Target, a bacterial globin: MQALDPFGSIYAKVGSEKPFFSLVEAFYALVEQDEILRPLYPEDLTPAKEHLALFLIQRSGGRNTYSLERGHPRMRARHMPFKIGQKERDAWVKNMNQAIGETPEFTPHKEVMQDFFSEFATFMINQPH

Starting antibody, heavy and light variable domains: VH: EVQLQESGAELMKPGASVKISCKATGYNIIDDGTEWIKQRPGHSLEWIGEIDAEDSKTYYNEKVKGKVTFTADASSNTAYMQLSSLTSEDSAVYYCARSFFSLQYWGQGTTLTVSS VL: DIELTQSPATLSVTPGDSVSLSCRASQSIFPNLHWYQQKSHESPRLLIKYGYSQASGIPSRFSGSGSGTDFTLSINSVETEDFGVYFCQQQSDDPTTFGGGTKLDIK

This is the structural model for those sequences.
């Protein structure tokens, strides 16, 4: 059955926005300490946290605030001003998987979440090899 | 339950125009663009382009420049592809697909036949 | 445009055989290479994404490998339901392009 969109149903299953903000806070706390990822972000991580949380809420079936405020995610992949290769992708996924593990509301949905983030991070690679 | 439903088969004369629709359910076309792919009988798949319904930004394969026009109606969650000045080379199956990373979700295809 | 060259054009096999289908790109594209199966009168079905990851619902007998410009789709123990045409696609550079296809026929 090719019509299913498991990640697109996560918001309804979780029931609120708070777990998404908790996930993003945990993720960026890990990014802060990651020597590979930290240089890709500006000193103030607040905008990155807000944007990612709103993006995930929208993509999982919640409100569409992200599209109204910041534009389409595809622009980030192909026209980003910095280089994203396999090394950066792997670090991103490692930290996100750990953040999922730190956010209890997502435990029942761990595999769906991990699959989505793995594909998202790979999609963002702009340094082919 | 993601589904893309395309309009029915078309039989057209050379020189005419046709508009193919692609109605999405299970997601919002404002969130994910709609890609269009052509396949002539016995041939490979050829990407025609994409429309982002949020800002109506379009991306066309250079090979179809001037032949194809994309539009979208967010209120009906439907994307459209118009082909103009039809020739026999336009006879093909036309697919729409959700622009969501890799192409997991496809319409059933619309067969266009252009006969003189 | 990035060209994808698939080989062989046609492959005839007996159910139970294991086969490998080749896709070569005109420039480096990993990981942005996907594989599709298309049966007669059907839409393409995503099999393998990003060179090696199985799409949802795809049997484990399908696997992908490769890097750079050379990619392989492997089917371990072909079943009768596997006949059809297999296409590779690159999403590394615009416009996205597809290979010419490999037709898998049952001998």
């Amino acid at each position: 059955m090719q019509a299913l969109d498991p990640f697109g149903s996560i918001y309804a299953k979780v029931g609120s926005e708070k777990p998404f903000f908790s996930l993003v806070e945990a993720f960026y706390a890990l990014v802060e300490q990651d020597e590979i990822l930290r240089p890709l972000y500006p000193e103030d991580l607040t905008p990155a946290k807000e944007h990612l949380a709103l993006f995930l809420i929208q993509r999982s079936g919640g409100r569409n605030t992200y599209s109204l405020e910041r534009g389409h995610p595809r622009m980030r992949a192909r026209h980003m001003p910095f280089k994203i290769g396999q090394k950066e992708r792997d670090a991103w996924v490692k930290n996100m998987n750990q953040a999922i593990g730190e956010t209890p509301e997502f435990t029942p949905h761990k595999e769906v979440m991990q699959d989505f983030f793995s594909e998202f991070a790979t999609f963002m690679i702009n340094q082919p090899h | 339950e993601v589904q893309l439903q395309e309009s029915g088969a078309e039989l057209m004369k050379p020189g005419a125009s046709v508009k193919i629709s692609c109605k999405a359910t299970g997601y919002n076309i404002i969130d994910d663009g709609t890609e269009w792919i052509k396949q002539r009988p016995g041939h490979s798949l050829e990407w025609i382009g994409e429309i982002d319904a949020e800002d109506s930004k379009t991306y066309y394969n250079e090979k179809v420049k001037g032949k194809v026009t994309f539009t979208a109606d967010a209120s009906s969650n439907t994307a459209y592809m118009q082909l103009s000045s039809l020739t026999s080379e336009d006879s093909a199956v036309y697919y729409c697909a959700r622009s969501f990373f890799s192409l997991q979700y496809w319409g059933q295809g619309t067969t266009l036949t252009v006969s003189s | 445009d990035i060209e994808l060259t698939q080989s062989p054009a046609t492959l005839s096999v007996t159910p139970g055989d294991s086969v490998s289908l080749s896709c070569r790109a005109s420039q480096s594209i990993f990981p942005n290479l996907h594989w599709y199966q298309q049966k007669s009168h059907e839409s393409p079905r995503l099999l393998i994404k990003y060179g090696y990851s199985q799409a949802s619902g795809i049997p484990s007998r399908f696997s992908g490998s490769g890097s750079g410009t050379d990619f392989t789709l492997s089917i371990n123990s072909v079943e009768t339901e596997d006949f059809g045409v297999y296409f590779c696609q690159q999403q590394s550079d615009d416009p996205t392009t597809f290979g010419g296809g490999t037709k898998l026929d049952i001998k």

The antibody sits against a mix of helices and loops. Its heavy CDR3 loop meets the target's Phe116, Glu119, Phe120 and Phe123, acidic side chains pair with Arg59, Arg74 and Arg78, and light CDR1 reaches His129 at the target's tail. All structures and binding effects here are computed, not measured.

Numbering is sequential along each chain. Antibody residues are marked heavy or light, and unmarked ones belong to the target.

## Heavy Asp31 and Glu50

Heavy Asp31 in CDR1 hydrogen-bonds to Gln58, and heavy Glu50 in CDR2 forms a salt bridge with Arg74. Does swapping heavy Asp31 to Leu and heavy Glu50 to Tyr do anything to binding?

Prediction: Yes, it strengthens it, and both swaps are kept. Heavy Leu31 rests against Gln58 and Asn64, heavy Tyr50 has no steady partner in this model, and heavy Phe100 loses touch with Phe116. Burying fewer charges may help, but the contacts do not clearly explain the gain or single out either swap.

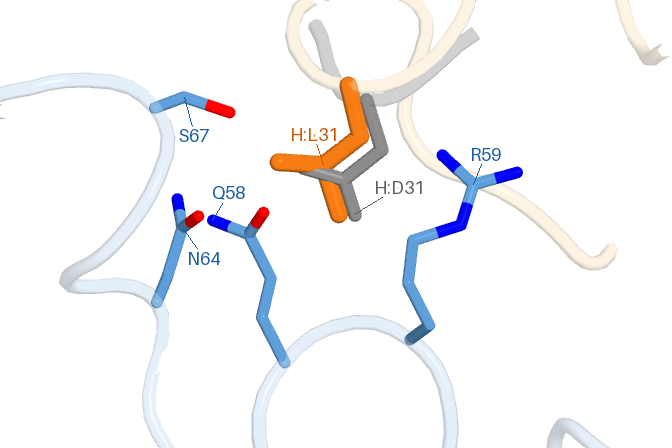
Heavy Asp31 to Leu near Gln58 and Asn64, with the old side chain gray, the new one orange and target residues blue. These views use one predicted model apiece and draw its polar contacts as dashes; the text goes by what most predictions agree on, which may be fewer bonds.

## Light Ser92

Light Ser92 in CDR3 only grazes Arg78 and Pro128. How does light Ser92 to Ala alter the interaction?

Prediction: The interaction is diminished, so serine stays. Alanine grazes Arg78 alone. The hydroxyl may suit these polar surroundings, though such faint contacts explain little.

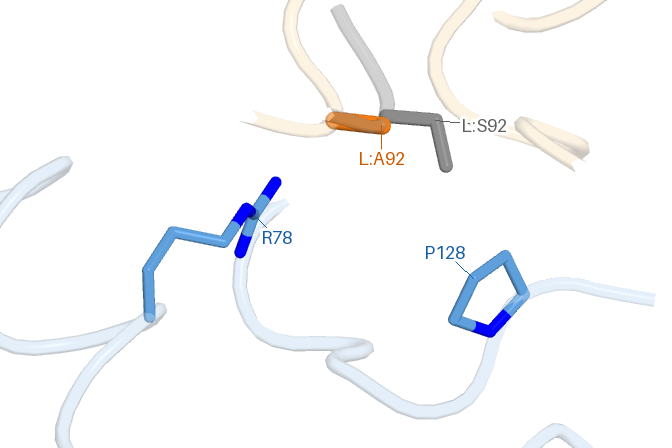
Light Ser92 to Ala near Arg78 and Pro128.

## Light Tyr50

Light Tyr50 in CDR2 hydrogen-bonds to Glu119 and lies against it and Thr122. If light Tyr50 to Arg were built, would it beat the best design so far?

Prediction: Probably not; it would fall far short, and tyrosine stays. The mutant finds no reliable placement on the target. Arginine might seem a natural partner for Glu119, but light Lys49 already pairs with that acid. The swap plausibly crowds positive charges together while removing a well-fitted ring.

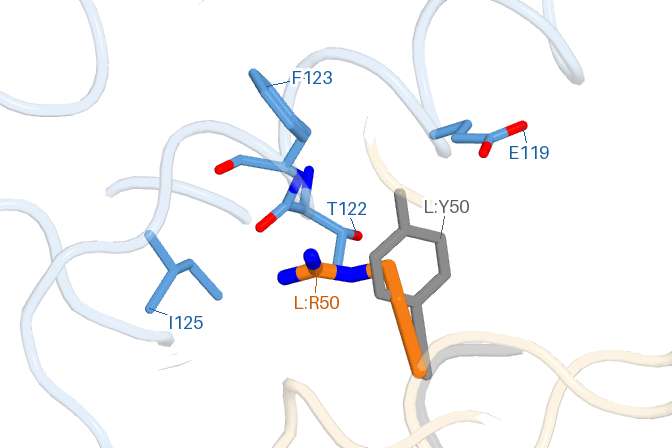
Light Tyr50 to Arg, overlaid on the earlier pose, near Glu119 and Thr122.

## Light Ser28 and Pro31

In light CDR1, Ser28 touches the target's His129, and light Pro31 sits against Thr122 and Ile125. In which direction do light Ser28 to Gly and light Pro31 to Tyr push binding?

Prediction: Sharply downward, and both are dropped. The model cannot settle on a bound arrangement. Adding glycine and removing proline could each loosen the loop, and tyrosine may be too bulky, but their effects cannot be separated.

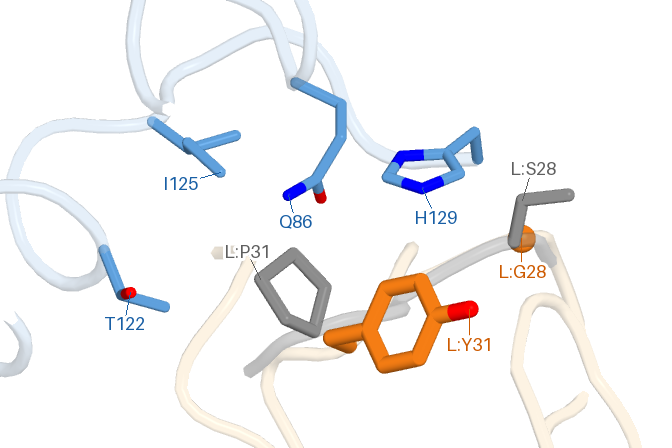
Light Pro31 to Tyr and light Ser28 to Gly, overlaid on the earlier pose, near Thr122, Ile125 and His129.

## Heavy Ser99

Heavy Ser99 in CDR3 just brushes His72. Does heavy Ser99 to Gly help, hurt or make no difference?

Prediction: It hurts badly, so serine stays. No trustworthy pose emerges. So faint a contact cannot account for this; more likely, glycine makes the loop too flexible to position the neighboring heavy Phe100 and Phe101.

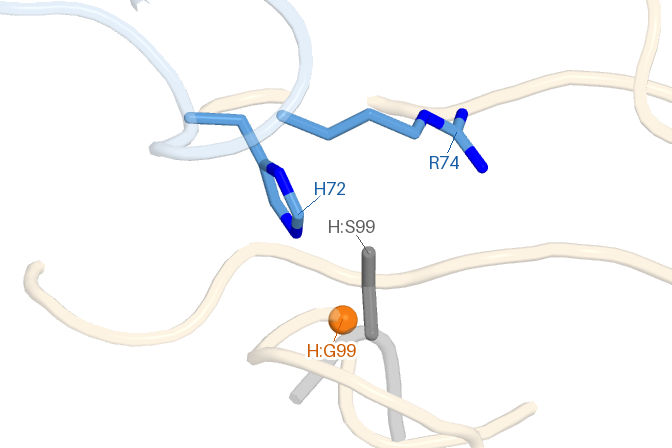
Heavy Ser99 to Gly near His72 and Arg74.

## Light Asn32

Light Asn32 in CDR1 makes only glancing contact with Ile125. Does light Asn32 to His improve binding, or is it a liability?

Prediction: It improves binding and is carried forward. Histidine hydrogen-bonds to Arg78 and the Ile125 backbone, and presses against Arg78 and Phe123. Its ring appears to fill space that asparagine leaves empty, while its nitrogens satisfy polar partners.

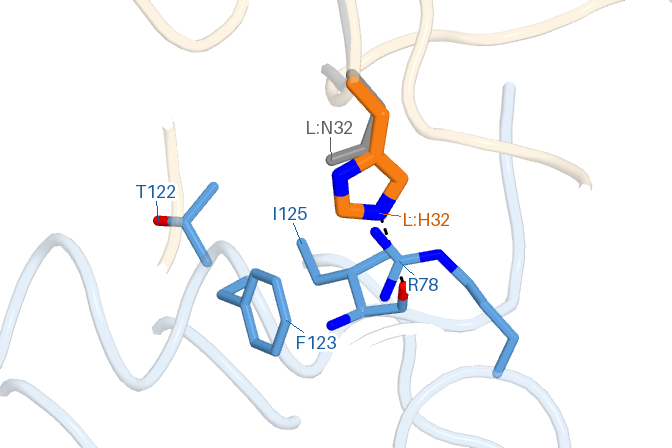
Light Asn32 to His near Arg78, Phe123 and Ile125.

## Heavy Asp52

Heavy Asp52 in CDR2 skims Arg70 and Gly71. Does heavy Asp52 to Asn do anything to binding?

Prediction: Not really, it's about neutral, and the swap is not kept. Asparagine settles against Arg70, while heavy Glu1 loses contact with Ala3. The aspartate has no salt bridge to lose, which may be why its charge is dispensable.

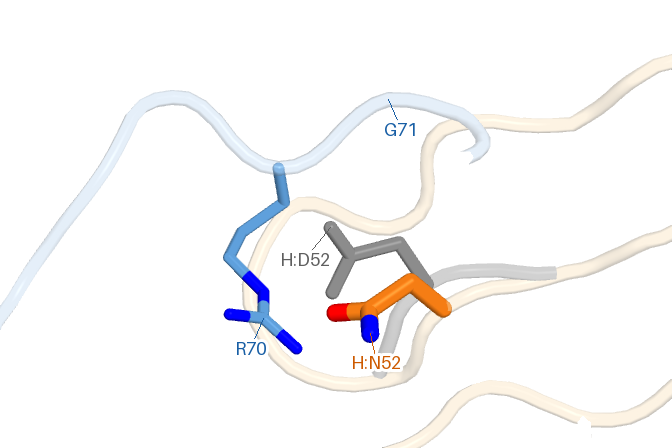
Heavy Asp52 to Asn near Arg70 and Gly71.

## Heavy Phe100

In the best design so far, heavy Phe100 in CDR3 lies against Arg59 and Phe116. How does heavy Phe100 to Trp alter the interaction?

Prediction: It leaves the interaction essentially unaltered, so phenylalanine stays. Tryptophan keeps Arg59 and trades Phe116 for Phe55 and Phe120. Heavy Glu35 loses its salt bridge to Arg74, and heavy Ser102 its backbone hydrogen bond to Glu119. The larger ring seems to fit, with gains and losses cancelling.

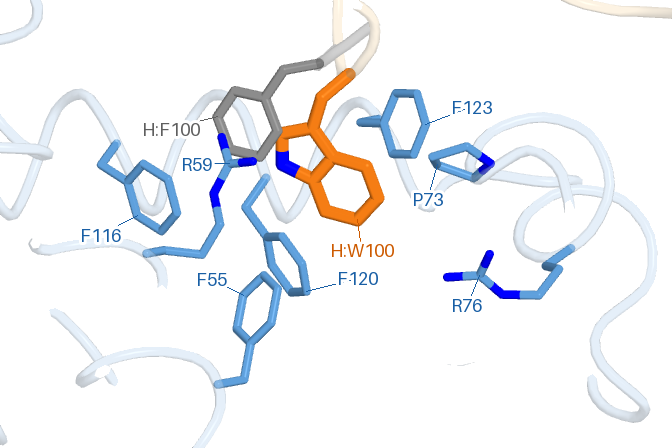
Heavy Phe100 to Trp near Phe55, Arg59, Phe116 and Phe120.

## Heavy Phe101 and light Thr96

Heavy Phe101 in CDR3 nestles among Phe116, Glu119, Phe120 and Phe123, and light Thr96 in CDR3 touches Arg74. Would a mutant with heavy Phe101 to Trp and light Thr96 to Val beat the best design so far?

Prediction: Probably not; it would fall short, and neither swap is kept. Both new residues keep the same partners, but heavy Tyr105 no longer rests on Leu4. The contacts say little about why. Tryptophan may crowd the site, or valine may suit a charged neighbor less well than threonine does.

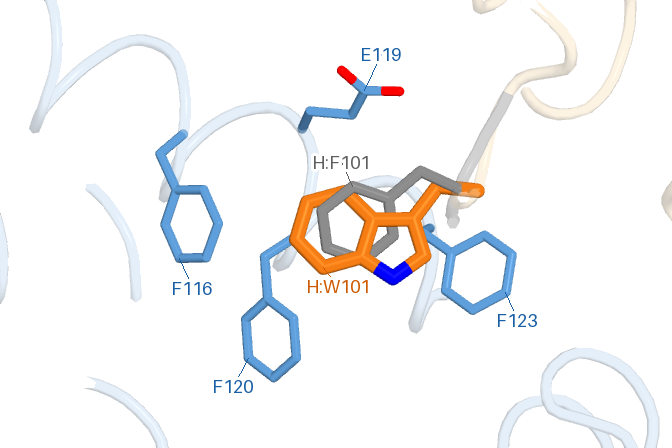
Heavy Phe101 to Trp near Phe116, Glu119, Phe120 and Phe123.

## Heavy Gln104 and light Phe30

Heavy Gln104 in CDR3 grazes Met1 and Gln2. Light Phe30 in CDR1 lies against His129, and their backbones share a hydrogen bond. Which way do heavy Gln104 to Asp and light Phe30 to Ile push binding?

Prediction: Steeply downward, and both are discarded. The antibody shifts on the target. Heavy Asp104 finds no lasting partner, and light Ile30 leaves His129 for Arg78, Asn126, Gln127 and Pro128. Light His32 gains a hydrogen bond to the Phe123 backbone, but heavy Val2 loses its bond to Ala3, and heavy Asp32 approaches the like-charged Asp5. Losing holds at both ends of the target chain probably contributes, though either swap could be the cause.

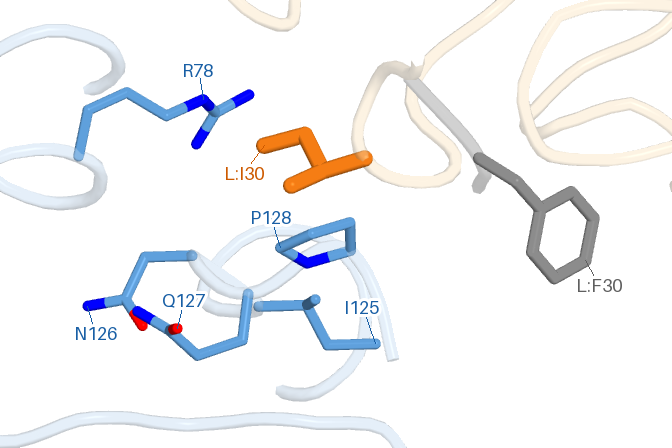
Light Phe30 to Ile, with the earlier antibody overlaid on the new pose, near Arg78, Asn126, Gln127 and Pro128.

## Heavy Ser102

Heavy Ser102 in CDR3 hydrogen-bonds to Glu119 through both backbone and side chain. Does heavy Ser102 to Asn help, hurt or make no difference?

Prediction: It is roughly neutral, and serine stays. Asparagine retains the side-chain bond, which may be enough. The backbone bond goes, as do the links from heavy Glu35 to Arg74, heavy Tyr105 to Leu4 and light Ser92 to Arg78, at little apparent cost.

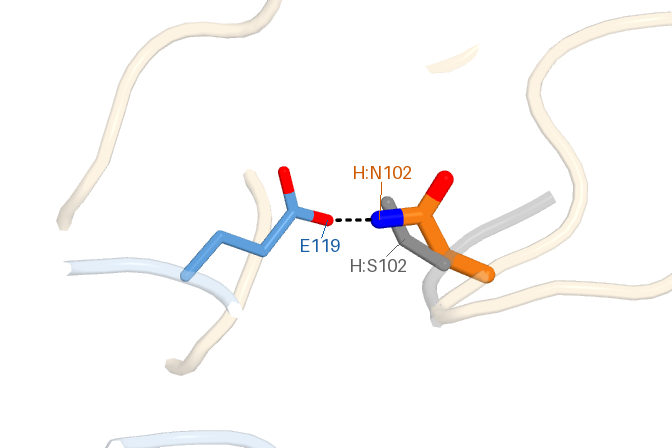
Heavy Ser102 to Asn beside Glu119.

## Heavy Tyr50 and Ser102

Heavy Tyr50 now lies along Gly71, His72 and Pro73, while heavy Ser102 bonds to Glu119. Do heavy Tyr50 to Asp and heavy Ser102 to Ala improve binding, or are they a liability?

Prediction: Together they are a large liability and are not kept. Heavy Asp50 hydrogen-bonds to His72 and forms a salt bridge with Arg74, but heavy Glu35 loses its own bridge to that arginine. Heavy Tyr59 moves from His72 to Arg74, and heavy Ala102 hardly reaches Glu119. Exchanging one salt bridge for another probably cannot repay the lost ring contacts and Glu119 bonds, though each swap's share is unknown.

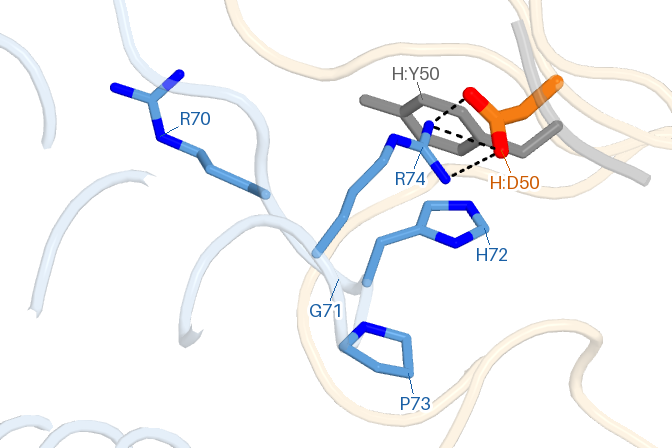
Heavy Tyr50 to Asp near Gly71, His72, Pro73 and Arg74.

## Heavy Tyr59 and light Asp94

Heavy Tyr59 in CDR2 covers Gly71, His72 and Met75. Light Asp94 in CDR3 forms a salt bridge with Arg74 and touches Met75. Does swapping heavy Tyr59 to Lys and light Asp94 to Met do anything to binding?

Prediction: Yes, it weakens it, so both are dropped. Lysine makes no steady contact, and methionine keeps only Met75. Heavy Tyr50 also loses Pro73, and light Thr96 loses Arg74. The pair removes a ring and makes the antibody more positive beside an arginine-rich surface, and either change could cost binding.

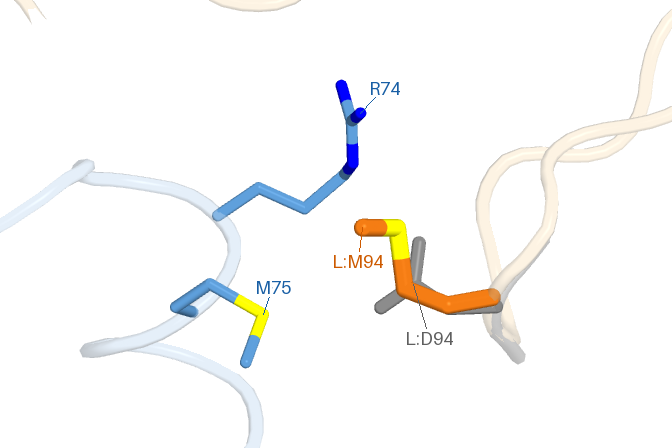
Light Asp94 to Met near Arg74 and Met75.

## Heavy Leu31 and light Ser28

Heavy Leu31 rests on Gln58 and hydrogen-bonds through its backbone to Arg59, while light Ser28 touches His129. How do heavy Leu31 to Thr and light Ser28 to Arg alter the interaction?

Prediction: The interaction is enhanced, and both swaps are kept. Threonine gives up the Arg59 bond but hydrogen-bonds to Gln58 and Asn64, while light Arg28 still touches His129. An uncharged hydroxyl plausibly suits those two amides, although the arginine could also contribute.

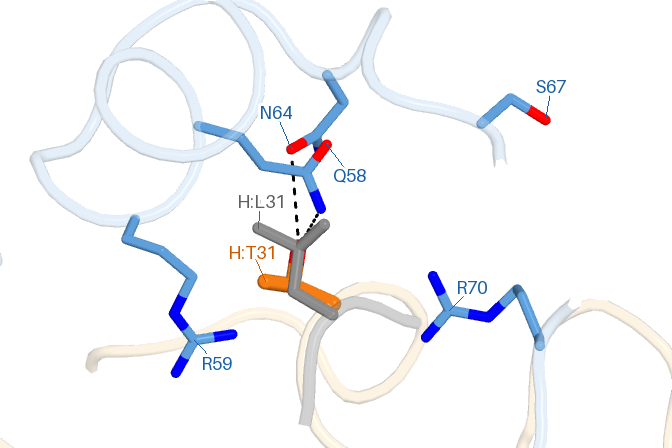
Heavy Leu31 to Thr near Gln58, Arg59 and Asn64.

## Heavy Glu54 and Phe101

Heavy Glu54 in CDR2 forms a salt bridge with Arg70, and heavy Phe101 contacts Phe116, Glu119, Phe120 and Phe123. Would heavy Glu54 to Asp with heavy Phe101 to Val beat the best design so far?

Prediction: Probably not; it would fall short, and neither is kept. Aspartate only skims Ser67 and Arg70. Valine retains Glu119 and Phe123 but loses the other two rings, although heavy Phe100 picks up Phe120. Both replacements appear too short to do their predecessors' work.

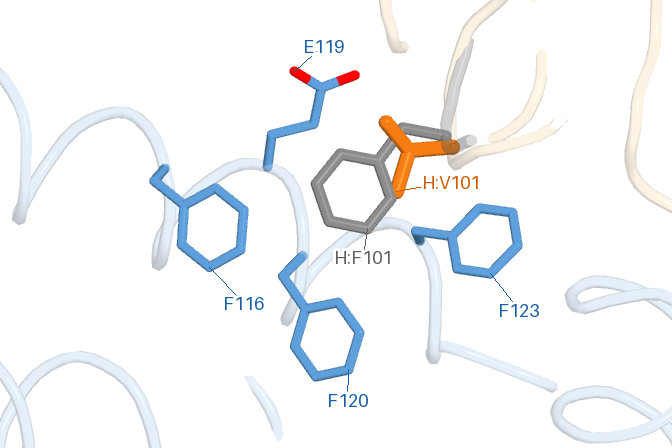
Heavy Phe101 to Val near Phe116, Glu119, Phe120 and Phe123.

## What the target wants

The best design overall carries heavy Thr31, heavy Tyr50, light Arg28 and light His32. It is predicted to bind far better than the starting antibody, with moderate confidence in the modelled interface.

Its sequence: VH: EVQLQESGAELMKPGASVKISCKATGYNIITDGTEWIKQRPGHSLEWIGYIDAEDSKTYYNEKVKGKVTFTADASSNTAYMQLSSLTSEDSAVYYCARSFFSLQYWGQGTTLTVSS VL: DIELTQSPATLSVTPGDSVSLSCRASQRIFPHLHWYQQKSHESPRLLIKYGYSQASGIPSRFSGSGSGTDFTLSINSVETEDFGVYFCQQQSDDPTTFGGGTKLDIK

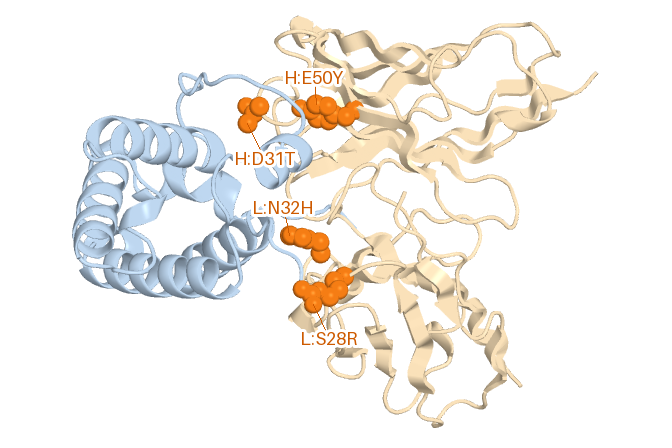
The whole final complex, with the target pale blue, the antibody pale orange and side chains that differ from the start as orange spheres.

The predictions favor aromatic residues against the helix bearing Phe116, Phe120 and Phe123. Heavy 100 accepts Phe or Trp, while Phe looks best at heavy 101, where the alternatives appear only in double mutants. Glu119 is best served by light Tyr50, alongside light Lys49 and a small hydrogen-bond donor at heavy 102. The clearest single gain comes from light His32, reaching Arg78, Phe123 and Ile125.

Evidence from paired swaps is less certain. It favors tyrosines at heavy 50 and 59 along Gly71 to Met75, acids that reach their arginines (heavy Glu54 to Arg70, light Asp94 to Arg74), and heavy Thr31 beside Gln58 and Asn64. It also favors keeping light Phe30 and Pro31, with light Arg28, against the target's tail.

The predictions argue against glycine at heavy 99, arginine at light 50, alanine at light 92, and giving up well-seated rings for charges. A faint contact does not make a residue safe to replace, since it may be holding a loop in shape.